Designing a minibinder against bacterial RNA polymerase

This site on bacterial RNA polymerase, the enzyme that copies DNA into RNA, poses a problem of mixed chemistry. Its helices and loops present oily and aromatic side chains among acids and bases. A binder has to cover the oily surface without leaving charged groups buried and unpaired. The starting design is a 66-residue minibinder with two helices.

Target sequence, possibly one domain of the protein: MHTDDRENIKATLAGDGEAYARLISRYQDKIGTRMWHFTRDQGIWEELVQDVFVEAYTSLRGFKGKAPFGHWLNRIATRVGYRFWKKRDTTNQTSHLDESTEHKIAAPTSASEDISPKEAADLIHSQLAQLPPRDRLVLSLIYLEQASIAEAAQLSGWSQSMVKVQAYRARKKLKRLLEKEQKND

Starting binder sequence: MSKKEKLYELIADGLMIFMPYDIYKEELEELKESGGDEERIKELEKILEWMEKLFKQIKKEVEELQ

This is the structural model for those sequences.
């Protein structure tokens, strides 16, 4: 398994484009799934997936082999996705208008079991998008990618204690948003 | 959209739902251990059960694409 990656990496660095295509083929499913954490728009998703493999290609000489190639690639995917979130927030793409609706995705009591998984995922994503990028990143690393505290610190560039504090705060913020308890009757 | 791209989206739907599922499961376990609010426990159990139905539906859809 790792032997095949090492051979393909060497060949790619020597100019063999077919070797890089084999690396893409091996990892595209995992990268594709990860980039859906960052967007629900298919066109943007395709761009993010491409950005990951382009950045991996241009950075390949920097791969030291101290960790498996898949882990190194995951770090690039995290960086690409987080950079996308930060860019989106600086252009003032706000979702606070959607907060005026009384969504209770996590609290359908009994009669609202007809929502589809896609609709549920879209609603959860929209609530997640209301959080600052740091909150979104730490929740994604811990719960979606199941990173250890140490791995999340390495991927985020934060200390382990900051990851713990940020995760605790982000969980509370997300629960509040999902339950829409801010709205007065 | 290709069959492969639909598969990515379905898996990502499940992962997106898993985040609040895991968060709520942690809260439920803490409440049960501390002897907490029975009303909140019932609410959480309903939410988690509903999310589990969503996971089962996603699993079916993934299998049908294979």
């Amino acid at each position: 398994m790792h032997t095949d990656d090492r051979e393909n990496i060497k060949a790619t660095l020597a100019g063999d484009g077919e070797a890089y295509a084999r690396l893409i083929s091996r990892y595209q499913d995992k990268i594709g799934t990860r980039m859906w954490h960052f967007t629900r728009d298919q066109g943007i998703w395709e761009e993010l997936v491409q950005d990951v493999f382009v950045e991996a290609y241009t950075s390949l000489r920097g791969f030291k082999g101290k960790a498996p190639f898949g882990h190194w690639l995951n770090r690039i995917a995290t960086r690409v996705g987080y950079r996308f979130w930060k860019k989106r927030d600086t252009t003032n793409q706000t979702s606070h208008l959607d907060e005026s609706t009384e969504h209770k995705i996590a609290a359908p009591t009994s009669a609202s079991e007809d929502i589809s998984p896609k609709e549920a995922a879209d609603l959860i994503h929209s609530q997640l998008a209301q959080l600052p990028p740091r909150d979104r990143l730490v929740l994604s690393l811990i719960y979606l990618e199941q990173a250890s505290i140490a791995e999340a610190a390495q991927l985020s560039g934060w200390s382990q204690s900051m990851v713990k504090v940020q995760a605790y705060r982000a969980r509370k913020k997300l629960k509040r948003l999902l339950e829409k308890e801010q709205k007065n009757d | 959209m290709s069959k492969k791209e639909k598969l990515y989206e379905l898996i990502a739907d499940g992962l997106m739902i898993f985040m609040p599922y895991d968060i709520y499961k942690e809260e439920l376990e803490e409440l049960k251990e501390s002897g907490g609010d029975e009303e909140r426990i019932k609410e959480l159990e309903k939410i988690l059960e509903w999310m589990e139905k969503l996971f089962k539906q996603i699993k079916k859809e993934v299998e049908e694409l294979q």

Nothing here is measured in a lab: every structure and every outcome is a computed prediction. Each candidate is made from the current lead, the best design so far, and compared with it. Edited positions always belong to the binder.

What happens with A to L at position 12, D to S at position 13 and Q to P at position 57?

Result: The candidate ranks far worse, with no reliable placement on the target. In the starting design, binder A12 rests against target W36, binder D13 forms a salt bridge with target R40, and binder Q57 touches target P117. Serine gives up the charge pair, and proline tends to disrupt a helix, here the second one. Either could contribute, as could the bulkier leucine.

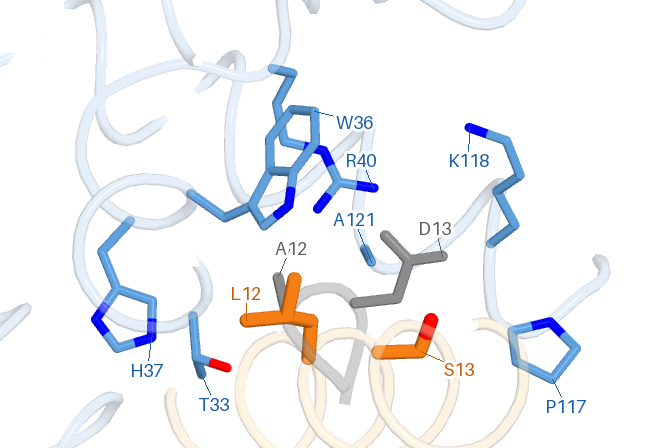
D to S at position 13 and A to L at position 12 near target W36, R40 and A121, with old side chains gray, new ones orange and target residues blue. These views use one predicted model apiece and draw its polar contacts as dashes; a bond that most other predictions lack is treated as absent in the text.

How does the design fare with E to Q at position 5, E to K at position 27 and L to N at position 54?

Result: It ranks far worse, and its binding mode becomes uncertain. Binder E5 lies against target W45 and near the like charge of target E46, so neutralizing it looks harmless. However, binder E27 pairs with target K175, which a lysine should repel, and polar asparagine replaces the leucine covering target P117. Those two edits are the likelier causes.

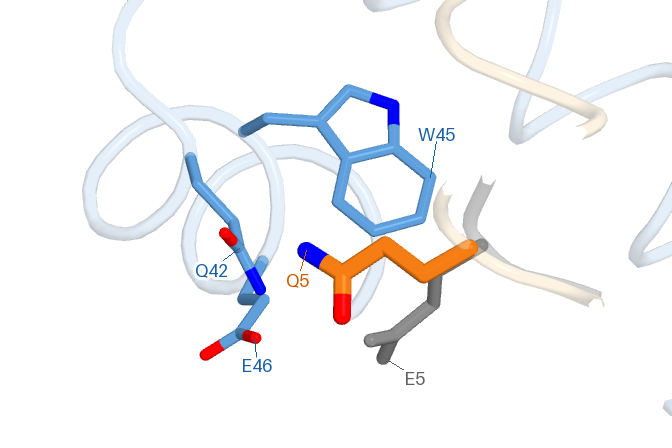
E to Q at position 5, overlaid on the earlier pose near target Q42, W45 and E46.

What about Y to L at position 8 with M to V at position 51?

Result: This pair also ranks far worse, with no dependable pose. Binder Y8, in the first helix, hydrogen bonds to target D29 and lies against G32 and W45, and leucine cannot make that bond. Binder M51 has no consistent target contact, but valine is less comfortable in a helix and might disturb the fold. The two effects cannot be separated.

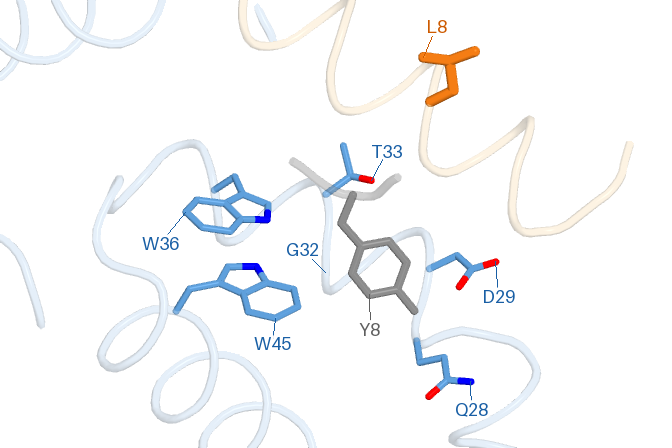
Y to L at position 8, overlaid on the earlier pose near target D29, G32 and W45.

What follows from D to N at position 13 and F to V at position 18?

Result: The candidate ranks better and becomes the current lead. Binder N13 trades the salt bridge with target R40 for a hydrogen bond and stays against target A121. Binder F18 only grazes target Y143, and V18 makes no consistent contact, while binder I17 loses touch with target A121. A neutral amide may be easier to bury than an acid, but the contacts do not clearly explain the gain.

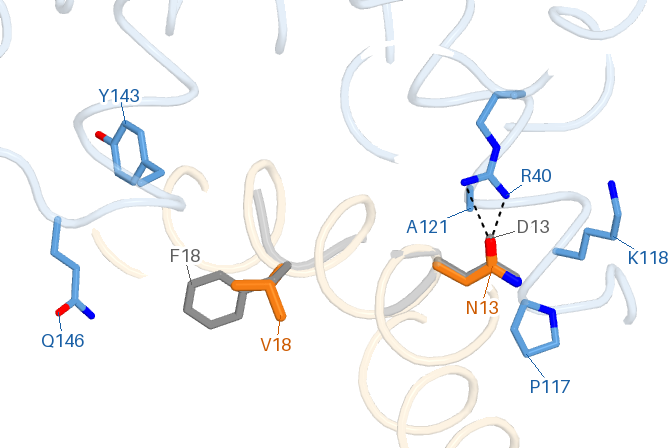
D to N at position 13 and F to V at position 18, with target R40, A121 and Y143.

How do E to Q at position 27 and I to L at position 58 compare?

Result: Together they rank far worse, and the complex is no longer predicted with confidence. Glutamine removes the charge that binder E27 offers target K175. Leucine keeps position 58 oily but changes the shape that meets target P117. Both edits look mild, and either could be responsible.

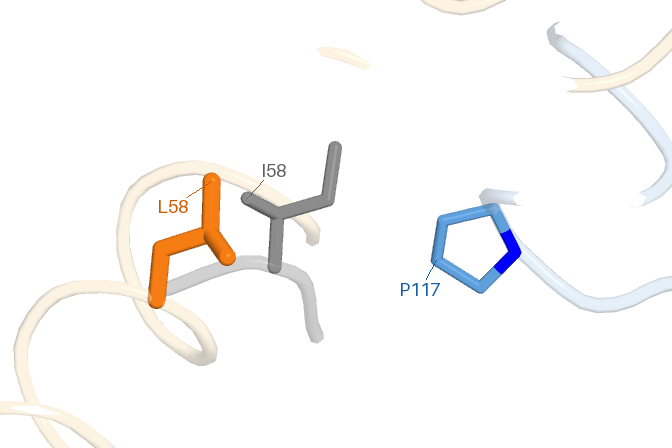
I to L at position 58, overlaid on the earlier pose beside target P117.

What comes of I to V at position 17, M to A at position 19 and I to L at position 23?

Result: The design ranks far worse and finds no convincing position on the target. All three sit on the first helix. Binder I17 touches target I124, binder M19 reaches among target L128, L139, Y143 and L144, and binder I23 meets target Y143, R171 and K175. Shortening two side chains and reshaping the third probably leaves gaps in this largely oily patch.

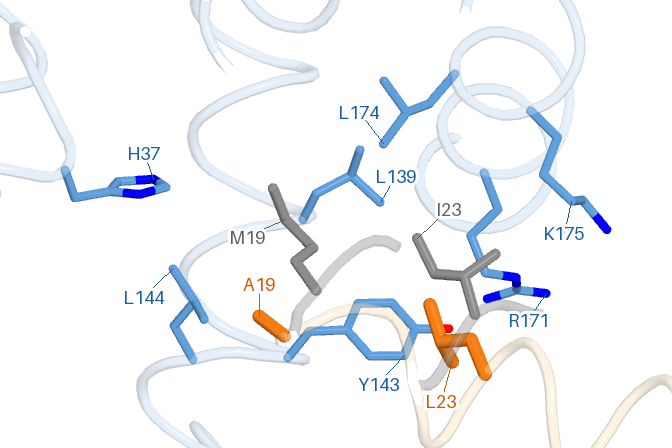
M to A at position 19 and I to L at position 23, overlaid on the earlier pose near target L139, Y143, L144 and R171.

And M to F at position 19, I to L at position 23 and K to F at position 46?

Result: Again the candidate ranks far worse, without a trustworthy pose. A rigid ring may fit poorly where flexible binder M19 lies among the target's leucines. Yet this candidate shares leucine 23 with the previous one, so that edit could account for both outcomes. Binder K46 has no regular target contact to lose.

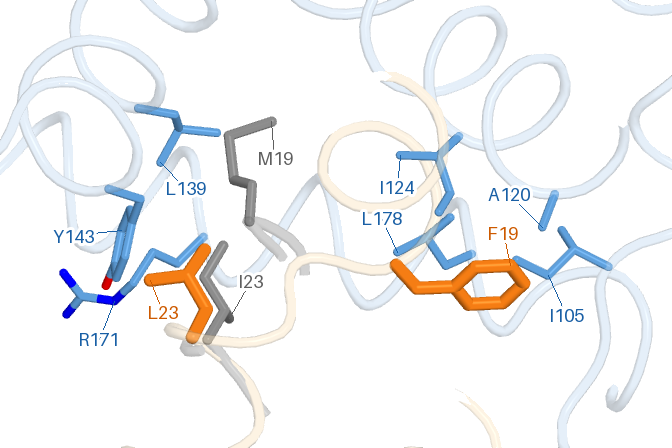
M to F at position 19 and I to L at position 23, overlaid on the earlier pose near target I124, L139, Y143 and R171.

What is the effect of M to R at position 16 and E to D at position 26?

Result: The pair ranks worse. Binder R16 keeps methionine's contacts with target H37, A121, I124 and H125, and adds hydrogen bonds to H125 and the backbone of W36 and H37. It also brings a positive charge close to target R40. The shorter binder D26 loses the hydrogen bond to target Y143 and hardly reaches it. Repulsion and the lost bond may outweigh the new bonds.

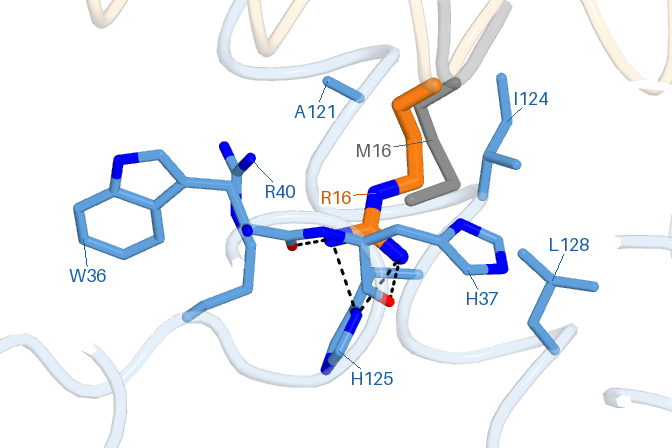
M to R at position 16 among target W36, H37, R40 and H125.

Where do E to Q at position 27 and R to H at position 40 leave the design?

Result: It ranks far worse, its placement unresolved. In the current lead, binder E27 pairs with target K175, and binder R40, on the second helix, pairs with target E179 despite lying near K175. Glutamine and a mostly neutral histidine would give up both salt bridges, a plausible reason for the drop.

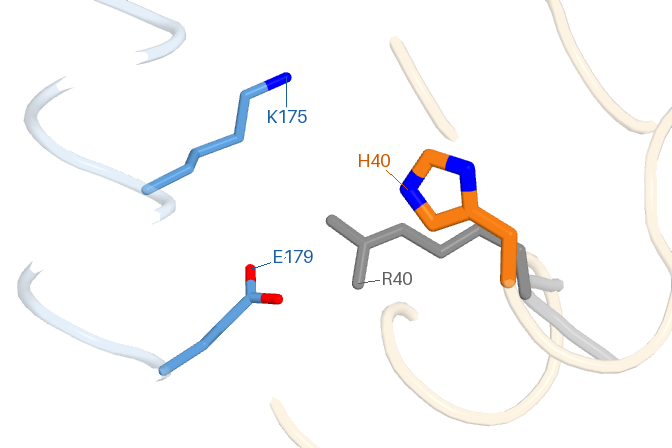
R to H at position 40, overlaid on the earlier pose near target K175 and E179.

What do I to D at position 23 and I to V at position 58 do?

Result: They rank far worse, and no clear binding mode emerges. Aspartate might seem suited to target R171 and K175, but binder I23 offers a hydrocarbon surface to these residues and to target Y143, which a short acid cannot replace. Valine also leaves less side chain to cover target P117. Either loss could matter.

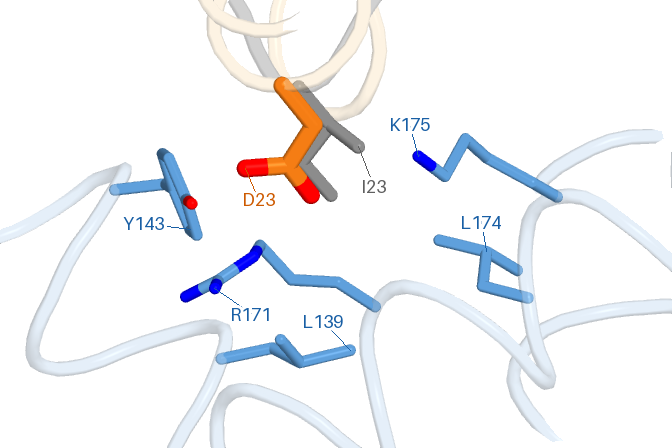
I to D at position 23, overlaid on the earlier pose near target Y143, R171 and K175.

What happens with Y to M at position 8, A to Y at position 12 and K to R at position 53?

Result: This candidate ranks better and takes over as the current lead. Where binder A12 touches only target W36, Y12 lies against target H37 and R40 and hydrogen bonds to H125. Binder M8 gives up tyrosine's contacts, including the bond to target D29, and settles against target T33. Position 53 makes no consistent contact before or after. Elsewhere, binder L15 and M16 gain target L144 and binder D22 bonds to target Y143, while a few contacts lapse, including the bond from binder N13 to target R40. The long reach of Y12 is a plausible source of the gain, though it is not tested alone.

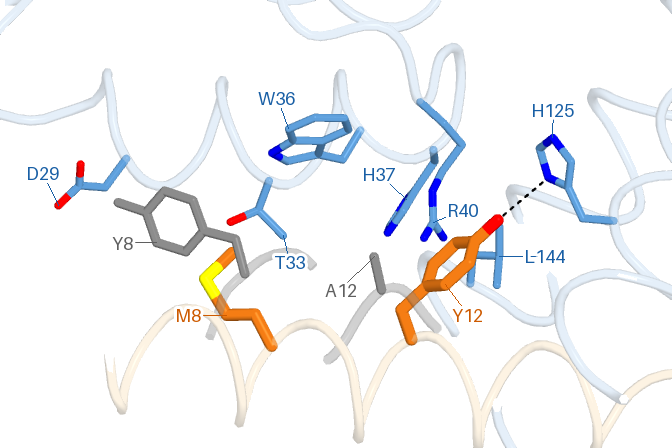
Y to M at position 8 and A to Y at position 12, with target T33, H37, R40 and H125.

How does the design respond to Y to L at position 12, L to A at position 15 and R to E at position 40?

Result: It ranks far worse, and the binder shifts on the target. Binder L12 touches target W36 but lacks tyrosine's bond to H125. Binder A15 only brushes target L144, and binder E40 loses the salt bridge to target E179. With contacts weakened at three places, no single edit can be blamed.

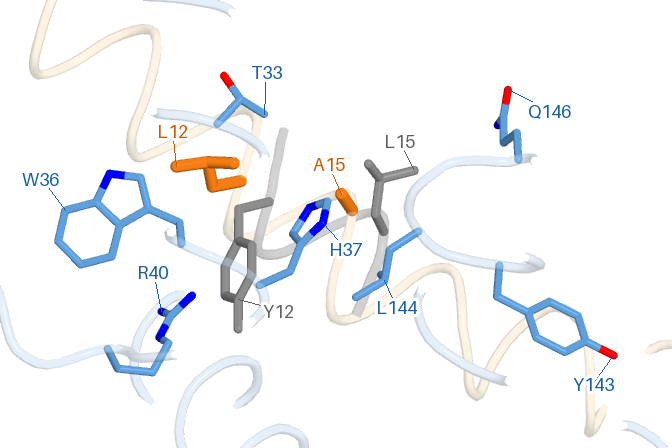
Y to L at position 12 and L to A at position 15, with target W36, H37, R40 and L144.

What about E to R at position 9, P to M at position 20 and Y to I at position 24?

Result: The combination ranks worse. Binder E9 has little contact in the current lead, whereas R9 leans on target W36 and hydrogen bonds to Q42. Position 20 touches target I124 either way. Binder I24 meets target L178 but loses tyrosine's contact with K175 and its hydrogen bond to E179. Nearby, target K175 switches from binder E27 to E26, and binder M19 and I23 lose target L144 and R171 respectively. These losses may outweigh the gains.

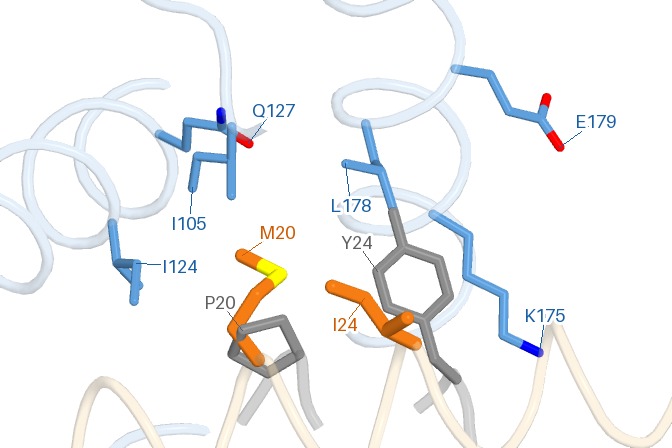
P to M at position 20 and Y to I at position 24, with target I124, K175, L178 and E179.

What follows from L to R at position 15, V to Y at position 18 and P to A at position 20?

Result: The candidate ranks better, making it the current lead. Binder R15 keeps leucine's contact with target L144 and adds hydrogen bonds to that residue's backbone and to Q146. Arginine's hydrocarbon stem and polar tip seem suited to this edge of the oily patch. Binder Y18 lies against target Y143, as valine does in the previous lead. Binder A20 still touches target I124 and may steady the helix by replacing proline. Binder E9 also gains a salt bridge with target R40, and binder I17 regains target A121. The credit belongs to the set.

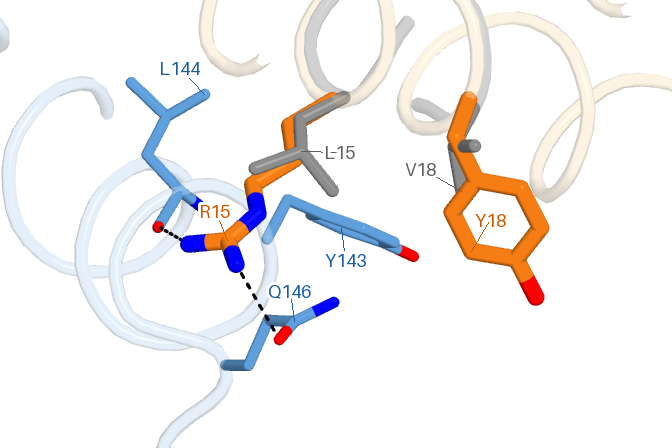
L to R at position 15 and V to Y at position 18, with target Y143, L144 and Q146.

How do K to M at position 4, M to V at position 16 and W to V at position 50 fare?

Result: The candidate ranks about the same, so the current lead stays. Binder M4 touches target D29 without lysine's salt bridge. Binder V16 keeps only target A121, losing I124, H125, L128 and L144. Binder V50 meets target E113 instead of P108, I115 and A120. New contacts may compensate: binder M8 reaches target W45, binder R53 bonds to the backbone of target E113, and binder L54 meets target I115.

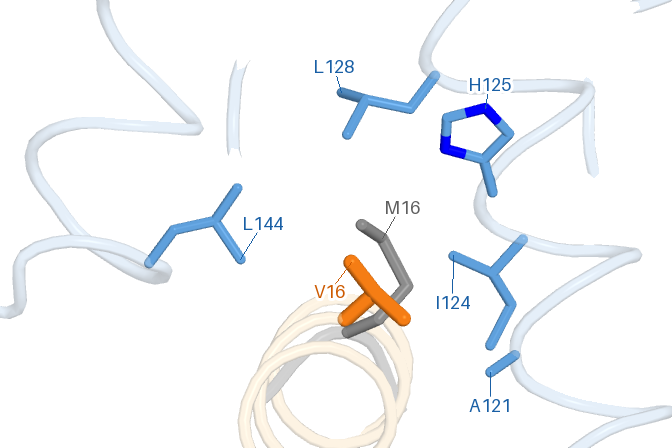
M to V at position 16, with target A121, I124, H125, L128 and L144.

The best design overall is the one that introduces R15, Y18 and A20, carrying forward M8, Y12, N13 and R53. It ranks far better than the start, and its interface is predicted with confidence.

Final binder sequence: MSKKEKLMELIYNGRMIYMAYDIYKEELEELKESGGDEERIKELEKILEWMERLFKQIKKEVEELQ

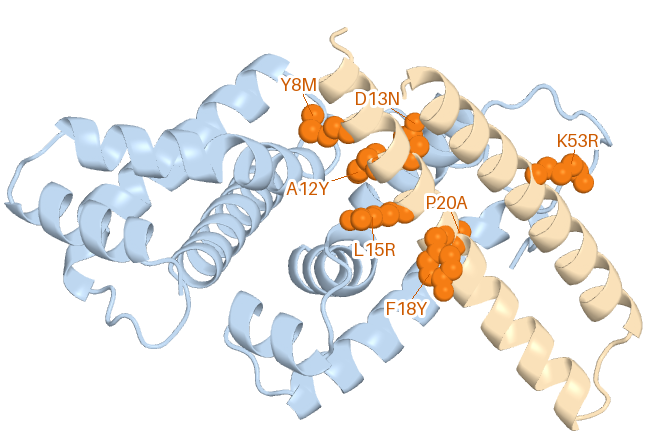
The whole final complex, with the target pale blue, the binder pale orange and side chains that differ from the start as orange spheres.

What does this target want from a binder? Because the edits come in groups, the advice for each position is an inference. The predictions favor a first helix with oily side chains at 17, 19 and 23, covering the target surface around I124, L139, Y143 and L174. Around them, they favor long side chains with polar tips: tyrosine at 12 for target H125, arginine at 15 for target L144 and Q146, and tyrosine at 24 for target E179. Methionine at 8, neutral asparagine at 13, tyrosine at 18 and alanine at 20 accompany these. Binder E27 and R40 supply opposite charges for target K175 and E179, while binder L54 and I58 cover target P117. Positions 4, 16 and 50 appear more forgiving.

The predictions disfavor candidates that remove the acid at 27, reshape the side chains at 19, 23 or 58, put leucine at 12, bring a positive charge to 16 near target R40, or introduce proline into the second helix.